Mutations in an antibody Fv modelled against a response regulatory domain-containing protein from Bacteroidota

The target was a response regulatory domain-containing protein from Bacteroidota, and the binder was an antibody Fv with a heavy chain (HC) and a light chain (LC). No binding was measured for this work: every structure and every effect described here is a computed prediction. Residues are numbered sequentially along each chain as shown, not by an antibody scheme.

Target sequence: MSIVQIIRVALIDDHDLLRGELCKCLESFGFQTIFEAENGKVALAKMEKCDTMPDVCILDVNMPVMNGIETAKFIKEKYPMIKILGFSINDDESDVLRMLQSGIDGYILKGADPDELKAALHVLYNGGRYFSPGVKEMAEQYFRDVH

Starting design: VH: EVQLVQSGAEVKKPGASVKVSCKASGYTFTSKNMYWVRQAPGQGLEWIGEIQPYNGKANFNEKFKSRATLTVDTSTSTAYLELSSLRSEDTAVYYCARGFGLSYWGQGTLVTVSS VL: DIQMTQSPSSLSASVGDRVTITCKASQNINFLLAWFQQKPGKAPKGLIYSADELASGVPSRFSGSGSGTDFTLTISSLQPEDFATYYCQQYLPSPWTFGQGTKVEIK

Folding the sequences together gives this model.
Amino acid sequence: MSIVQIIRVALIDDHDLLRGELCKCLESFGFQTIFEAENGKVALAKMEKCDTMPDVCILDVNMPVMNGIETAKFIKEKYPMIKILGFSINDDESDVLRMLQSGIDGYILKGADPDELKAALHVLYNGGRYFSPGVKEMAEQYFRDVH
Amino acid sequence: EVQLVQSGAEVKKPGASVKVSCKASGYTFTSKNMYWVRQAPGQGLEWIGEIQPYNGKANFNEKFKSRATLTVDTSTSTAYLELSSLRSEDTAVYYCARGFGLSYWGQGTLVTVSS
Amino acid sequence: DIQMTQSPSSLSASVGDRVTITCKASQNINFLLAWFQQKPGKAPKGLIYSADELASGVPSRFSGSGSGTDFTLTISSLQPEDFATYYCQQYLPSPWTFGQGTKVEIK
Repeated sequence: MSIVQIIRVALIDDHDLLRGELCKCLESFGFQTIFEAENGKVALAKMEKCDTMPDVCILDVNMPVMNGIETAKFIKEKYPMIKILGFSINDDESDVLRMLQSGIDGYILKGADPDELKAALHVLYNGGRYFSPGVKEMAEQYFRDVH
Repeated sequence: EVQLVQSGAEVKKPGASVKVSCKASGYTFTSKNMYWVRQAPGQGLEWIGEIQPYNGKANFNEKFKSRATLTVDTSTSTAYLELSSLRSEDTAVYYCARGFGLSYWGQGTLVTVSS
Repeated sequence: DIQMTQSPSSLSASVGDRVTITCKASQNINFLLAWFQQKPGKAPKGLIYSADELASGVPSRFSGSGSGTDFTLTISSLQPEDFATYYCQQYLPSPWTFGQGTKVEIK
């Protein structure tokens, strides 16, 4: 009998209703939510207090107090083991590029179906990168240019 | 309970090197970064650098970059600071501290550099 | 480098007093500021991180506030064990820098 690895996630998004629905969805897929946070400041405070760290952070781009770009930079600098999945309403090139430059491991659009989110989390947990079809070419160009 | 226990006081001559240890307990050693700070007698605090036990990567204050080495031994949950080419102005208490909020500090290691 | 300036450099106060210490950053550090307490011959002790988050085991009479460049540490009712030197520290960029300290002495 195989032991199923439980992927630990954190959900960092300023939209209270969406964040609550995503938490339920993630748990229905067998992920464990370590914490939720409404912005980067709350997220960093919870990370500093955590005994069990998330494997992947699902991170909104536009948030008050501390936005997703600033948060991603801090997490990569201070918690290099944590994978970051960017999570945005649209595929705005400026937001995608700034998040890539911050060191994220993947980026999905909020309109994606739940199975895309599930797949992305598994890819990131296993050390891969994942980008929604609408941003994939932009991400591939970015990594070619910085090689 | 989180504890950071440092090695004992050292007396060194100018030009020598010193290696200070910091043994961590009470948490997962690789989950938080380790920071090194010093305090000269009667002076304030000065950041030396940080190390990520997860991957062994270090960052340094430019002032110390050429003389300081930070390492970890994850099997013993121990971080090390080595400072070479010591000068009298390196006389200080050297501290390790954990996490970006620096909530937990070692007891300090006095390093005295005298001719 | 980001310069951190504390005010005052020292103060005298009585037990029960409200004490306020300020820290100014030379540029915007958002909320990435910590406060430490240090007694003579002892290691620093973390009090506040993220400008206003109380560290574990720190009494509720300590509080922090501010964002951007202006930050405040408040001790609402000074106790005998609170006579010490207090430091602020920014942790946004490298190198991390500390304020010069504020010594709180008994009146």

In the starting model, the Fv sat over two target helices and the loops beside them. HC F100 (CDR-H3) packed against target L44, E48, F74 and Y79, while LC L32 and Y91 also touched F74. LC F31 lay against K41, V65 and M66, and LC Y49 against A45, E48 and K49. Acidic binder residues faced target lysines: HC E50 paired with K78, LC D52 with K41 and LC E53 with K49. At the edge, HC Q52 and Y54 (both CDR-H2) rested on P80, with Y54 also reaching M81. HC K32 and N33 (both CDR-H1) hydrogen-bonded to the target backbone at C50 and K78. Each round below was compared with the best design so far, called the parent sequence.

The first round tested HC Q52H, in CDR-H2 beside P80. The mutant was predicted to bind better, and it became the parent sequence. Q52 had packed against P80 and hydrogen-bonded to the backbone of E77; H52 kept the proline contact but hydrogen-bonded to the backbone of K78 instead. Histidine can fill both roles, but the contacts were too alike to explain the gain clearly.

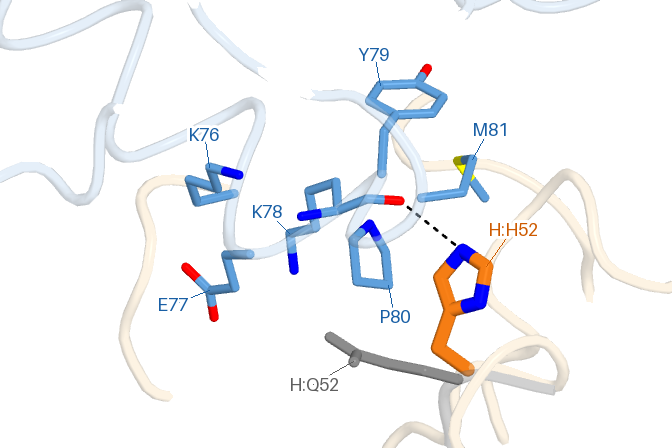
HC Q52H in close-up, with the old side chain in gray, the new one in orange and target residues K76, E77, K78, Y79, P80 and M81 in blue. Here and below, any dashes link polar atoms that lie close in one sampled model; the text counts only contacts that most of the models share.

The second round combined HC R98H (CDR-H3) + LC Y49L (framework) + LC Y91I (CDR-L3). The modelled interface deteriorated, and the parent sequence was kept. Y49 had packed against A45, whereas L49 held no stable contact with the target. I91 still reached F74, and H98, like R98, only grazed E48. Loss of the aromatic ring at LC 49 may have contributed, though the three mutations were not separated.

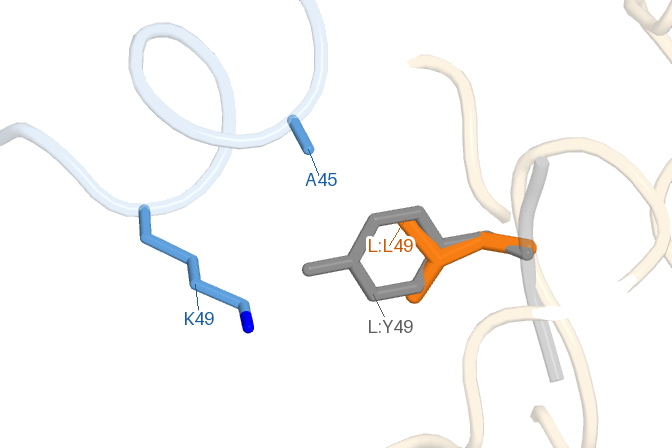
LC Y49L in close-up, with target residues A45 and K49.

The third round tested HC Y54N, at the P80 and M81 edge. Predicted affinity decreased greatly, so the parent sequence stayed in place. Y54 had packed against both residues; N54 kept only M81, and neighbouring HC N55 also lost its contact with P80. A new hydrogen bond from HC N33 to the backbone of K78 did not compensate. The likely reason is that a small polar side chain covers this nonpolar edge poorly.

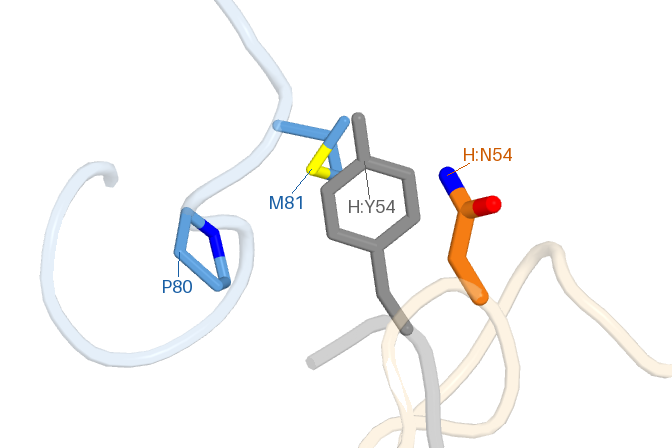
HC Y54N in close-up, with target residues P80 and M81.

The fourth round paired HC S31D (CDR-H1) + LC L32F (CDR-L1). The predicted effect was positive, and both mutations were carried forward. D31 packed against M53 just as S31 had. L32 had touched F74, while F32 reached M66 as well, and HC K32 gained a hydrogen bond to the backbone of E48. The larger aromatic side chain at LC 32 probably suited this nonpolar patch, but the pair was not tested apart.

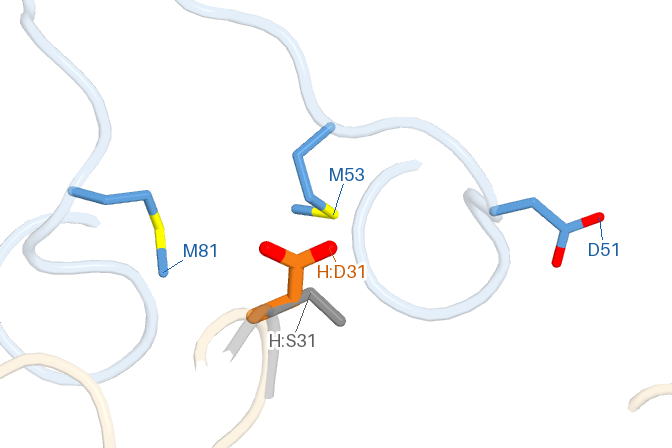
HC S31D in close-up, with target residues D51, M53 and M81.

The fifth round combined HC T30V (CDR-H1) + HC N55T (CDR-H2). This pair was predicted to bind worse and was not adopted. V30 grazed M81 much as T30 had, and T55 packed against P80 as N55 had. The contacts therefore do not explain the loss, and neither mutation can be singled out.

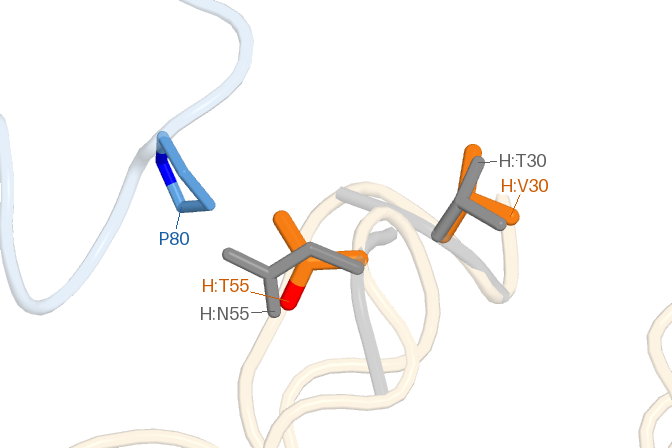
HC N55T and HC T30V in close-up, with target residue P80.

The sixth round returned to HC 54 with Y54F. Predicted affinity was essentially unchanged, and the parent sequence was retained. F54 packed against P80 and M81 exactly as Y54 had. Phenylalanine keeps the ring and drops only the hydroxyl, which suggests that the ring matters here and the hydroxyl adds little.

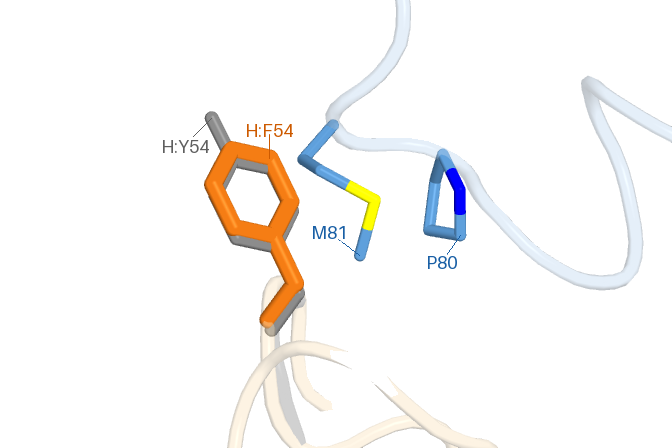
HC Y54F in close-up, with target residues P80 and M81.

The seventh round joined HC N55Y (CDR-H2) + LC L54Q (CDR-L2). The modelled interface deteriorated severely, and both mutations were dropped. Y55 still packed against P80, and the backbone of LC residue 54 still hydrogen-bonded to K49. HC K32 even gained packing against E48. Nothing in these contacts accounts for so large a loss.

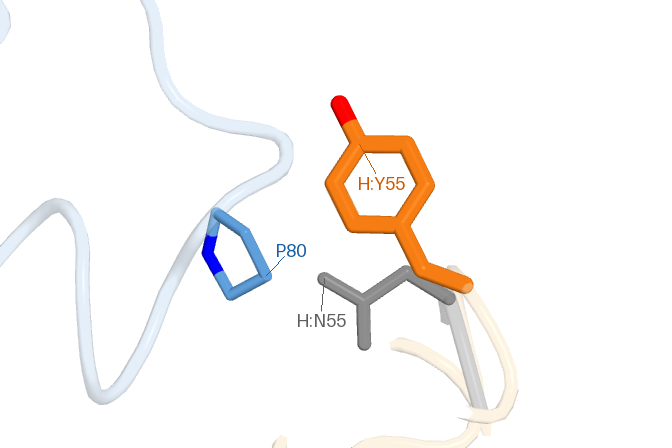
HC N55Y in close-up, with target residue P80.

The eighth round combined HC K32S (CDR-H1) + HC G101K (CDR-H3). Together they were predicted to bind much worse, leaving the parent sequence unchanged. K32 had hydrogen-bonded to the backbone of E48 and packed against M53 and Y79, while G101 had merely grazed E48. Neither new residue was placed reliably in the model, so their contacts cannot be read. Removing a long, positively charged side chain near E48 may have been part of the cost.

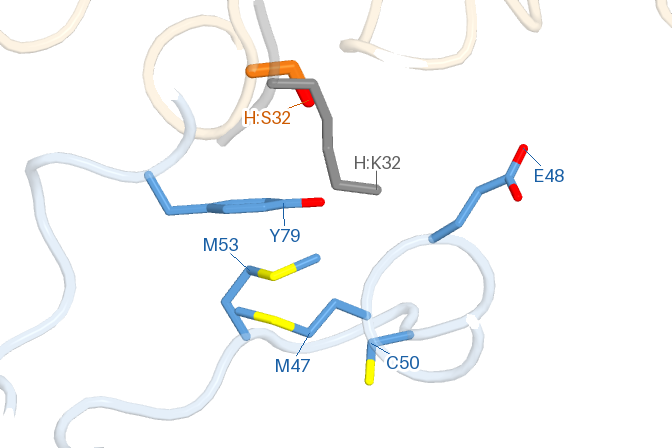
HC K32S in close-up, with target residues M47, E48, C50, M53 and Y79.

The ninth round made three changes in the third CDRs: HC F100P + HC S103T + LC L92Y. Predicted affinity increased, and this triple mutant became the parent sequence. P100 kept contact with E48 and F74 but gave up L44 and Y79. On the other side, L92 had lacked a stable target contact, whereas Y92 packed against F74 and K78 and hydrogen-bonded to E77. Residue 103 made no stable contact before or after. The backbones of HC G101 and L102 also gained hydrogen bonds to E48. Y92, both aromatic and polar, may have offset the smaller P100, but the contributions remain unseparated.

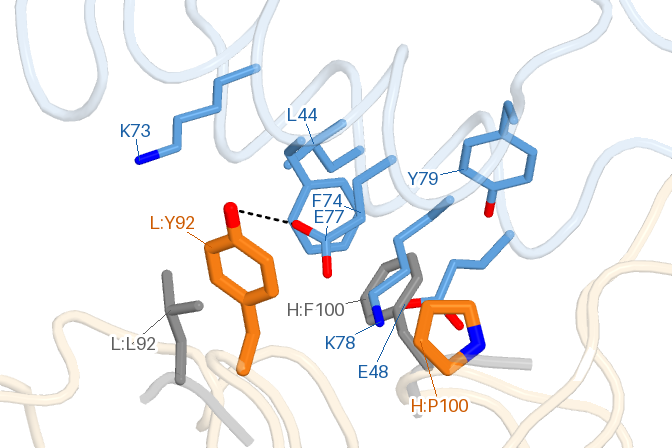
HC F100P and LC L92Y in close-up, with target residues L44, E48, K73, F74, E77, K78 and Y79.

The tenth round combined HC H52Y + HC G101A + LC Y91N. The predicted effect was strongly negative, and the parent sequence stood. Y52 still packed against P80 but hydrogen-bonded to the backbone of E77 rather than K78. A101 packed against E48 without the backbone hydrogen bond G101 had made, and HC L102 lost its contacts with E48. N91 only grazed K78, as Y91 had grazed E48. A new salt bridge from HC R98 to E48 did not rescue the design. The disturbed CDR-H3 contacts may have contributed, but no one mutation can be blamed.

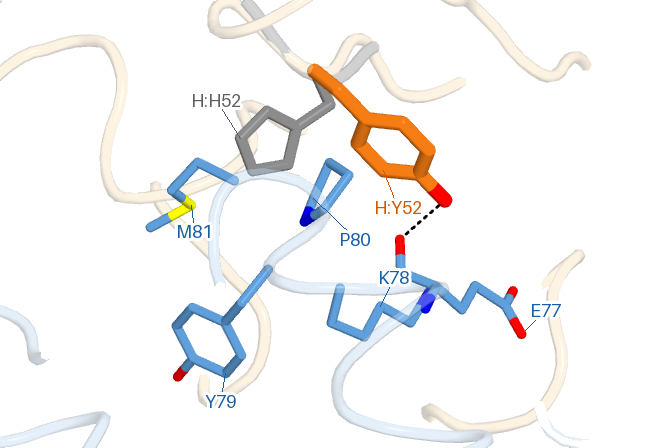
HC H52Y in close-up, with target residues E77, K78, Y79, P80 and M81.

The eleventh round tested HC L102Y (CDR-H3) + LC E53M (CDR-L2). Predicted affinity stayed about the same, so the parent sequence was kept. Y102 packed against E48 and K49 as L102 had, but without its backbone hydrogen bond to E48. M53 grazed K41 and A45, where E53 had packed against A45. New contacts, including a salt bridge from HC R98 to D51 and a hydrogen bond from LC Y91 to E48, perhaps balanced these losses.

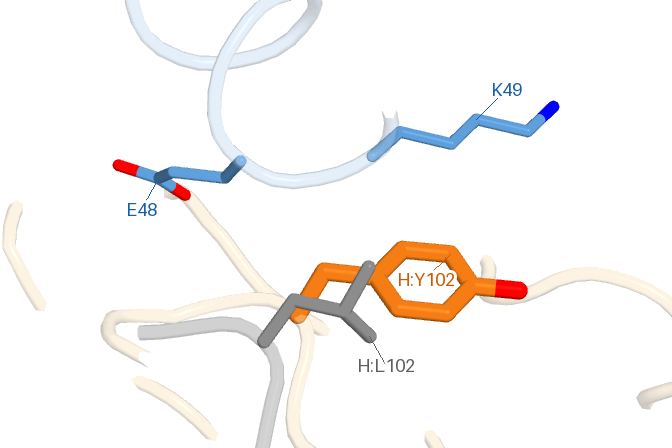
HC L102Y in close-up, with target residues E48 and K49.

The twelfth round combined HC G101D (CDR-H3) + LC S94G (CDR-L3). The modelled interface deteriorated severely, and neither mutation was adopted. D101 placed a negative charge near the negative E48 and lost the backbone hydrogen bond made by G101, while HC L102 lost its contacts with E48 and K49. S94 had only grazed E77 and K78, and G94 had no stable contact. Repulsion between like charges probably contributed, although the pair was not split.

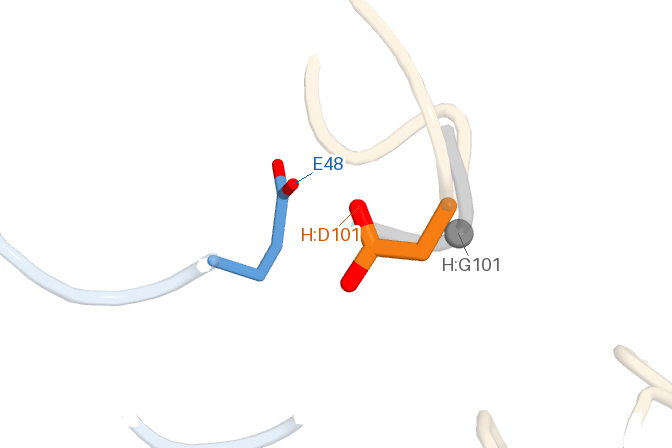
HC G101D in close-up, with target residue E48.

The thirteenth round joined HC N33R (CDR-H1) + HC N59K (CDR-H2) + LC D52Y (CDR-L2). This combination was predicted to bind much worse and was rejected. N33 and N59 had only grazed K78 and E77, but D52 had formed a salt bridge with K41. None of the replacements was positioned reliably. Loss of the negative charge opposite K41 is a plausible part of the cost.

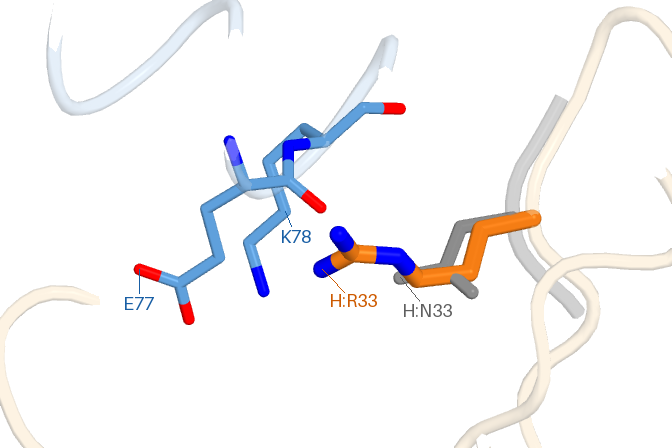
HC N33R in close-up, with the variant laid onto the earlier design's pose and target residues E77 and K78.

The fourteenth round tested LC F32Q (CDR-L1) alone. Predicted affinity decreased, and the parent sequence was retained. F32 had packed against L44, M66 and F74; Q32 kept only F74. Hydrogen bonds from LC Y49 to the backbone of A45 and from LC S50 to K41 also disappeared. A polar side chain probably suits this nonpolar pocket less well.

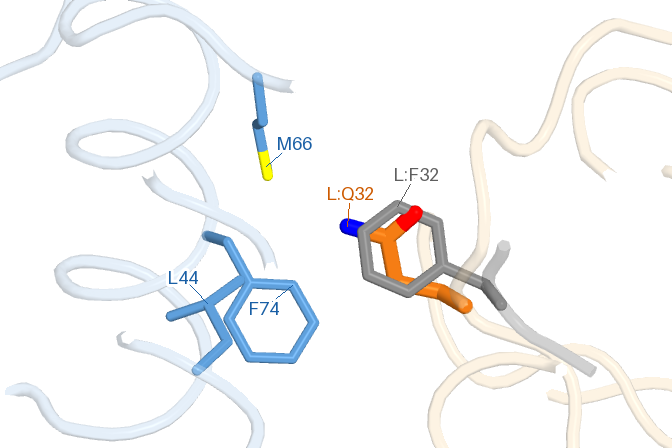
LC F32Q in close-up, with target residues L44, M66 and F74.

The fifteenth round combined HC D31E (CDR-H1) + LC F31W + LC F32L (both CDR-L1). The predicted effect was strongly negative, and all three mutations were discarded. E31 kept M53 and added M81 and a salt bridge with R8, while W31 spread over G40, K41, L44, V65 and M66. L32, however, kept only F74, and the hydrogen bonds from LC Y49 and S50 were lost again. The smaller, non-aromatic L32 may have contributed, but the new contacts elsewhere leave the size of the loss unexplained.

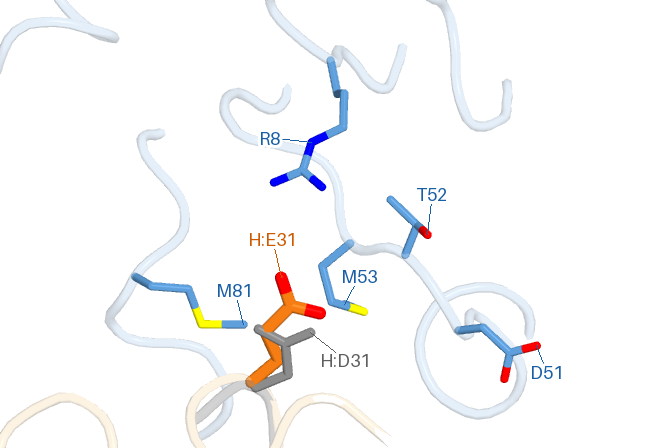
HC D31E in close-up, with target residues R8, D51, T52, M53 and M81.

The sixteenth round tested LC Y49F (framework) alone. It was predicted to bind about as well as the parent sequence, which was kept. Y49 had hydrogen-bonded to the backbone of A45 and packed against A45, E48 and K49; F49 lost the hydrogen bond but preserved all the packing. The ring therefore appears to matter more than the hydroxyl.

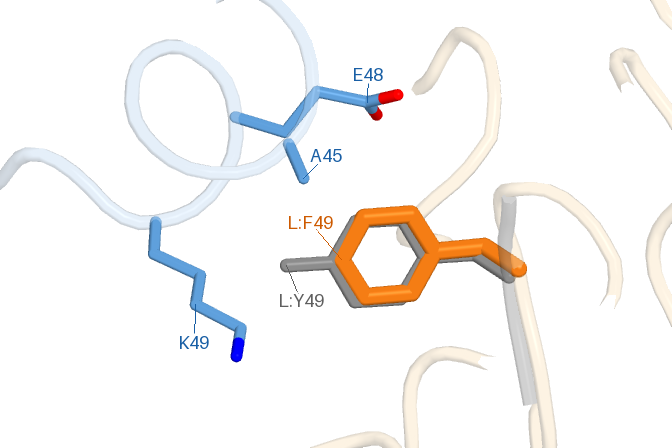
LC Y49F in close-up, with target residues A45, E48 and K49.

The best design overall was the parent sequence established in the ninth round, carrying HC Q52H, S31D, F100P and S103T with LC L32F and L92Y. It was predicted to bind much better than the starting design, through a confidently modelled interface.

Final design: VH: EVQLVQSGAEVKKPGASVKVSCKASGYTFTDKNMYWVRQAPGQGLEWIGEIHPYNGKANFNEKFKSRATLTVDTSTSTAYLELSSLRSEDTAVYYCARGPGLTYWGQGTLVTVSS VL: DIQMTQSPSSLSASVGDRVTITCKASQNINFFLAWFQQKPGKAPKGLIYSADELASGVPSRFSGSGSGTDFTLTISSLQPEDFATYYCQQYYPSPWTFGQGTKVEIK

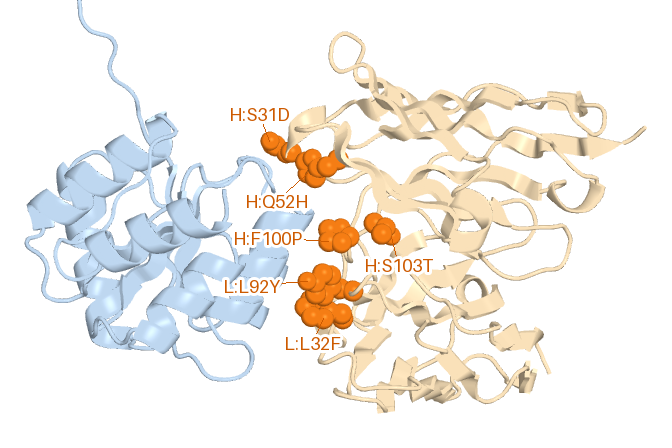
The whole final complex, with the target in pale blue, the binder in pale orange and the side chains that differ from the start as orange spheres.

Taken together, the predictions favor a binder that covers the target's nonpolar patches with aromatic rings and meets its charges with opposite ones. At the P80 and M81 edge, HC 54 needs an aromatic ring: tyrosine and phenylalanine were equivalent, and asparagine was much worse. Beside it, histidine at HC 52 was favored over glutamine; tyrosine there failed only in company. Asparagine is the safer choice at HC 55, since threonine and tyrosine both appeared in losing combinations. Around L44, M66 and F74, LC 32 favors phenylalanine. Glutamine was worse there on its own, while the evidence against leucine comes from combinations. LC 49 also favors an aromatic residue over A45, E48 and K49, with or without the hydroxyl. Tyrosine at LC 92 is promising for reaching F74, K78 and E77, though it arrived with other mutations.

For charge, the model supports keeping LC D52 opposite K41 and HC K32 near E48, although both were replaced only within losing combinations. HC E50 pairs with K78 but also lies near the like-charged E77, and it was never varied. LC E53 looks more tolerant, since methionine was accepted alongside another change. Glycine is the cautious choice at HC 101: lysine, alanine and aspartate all appeared in much worse combinations, and aspartate also set a negative charge beside E48. Above all, the predictions advise against small or polar replacements for the rings at HC 54 and LC 32. They also show that preserved or added contacts do not guarantee better predicted binding.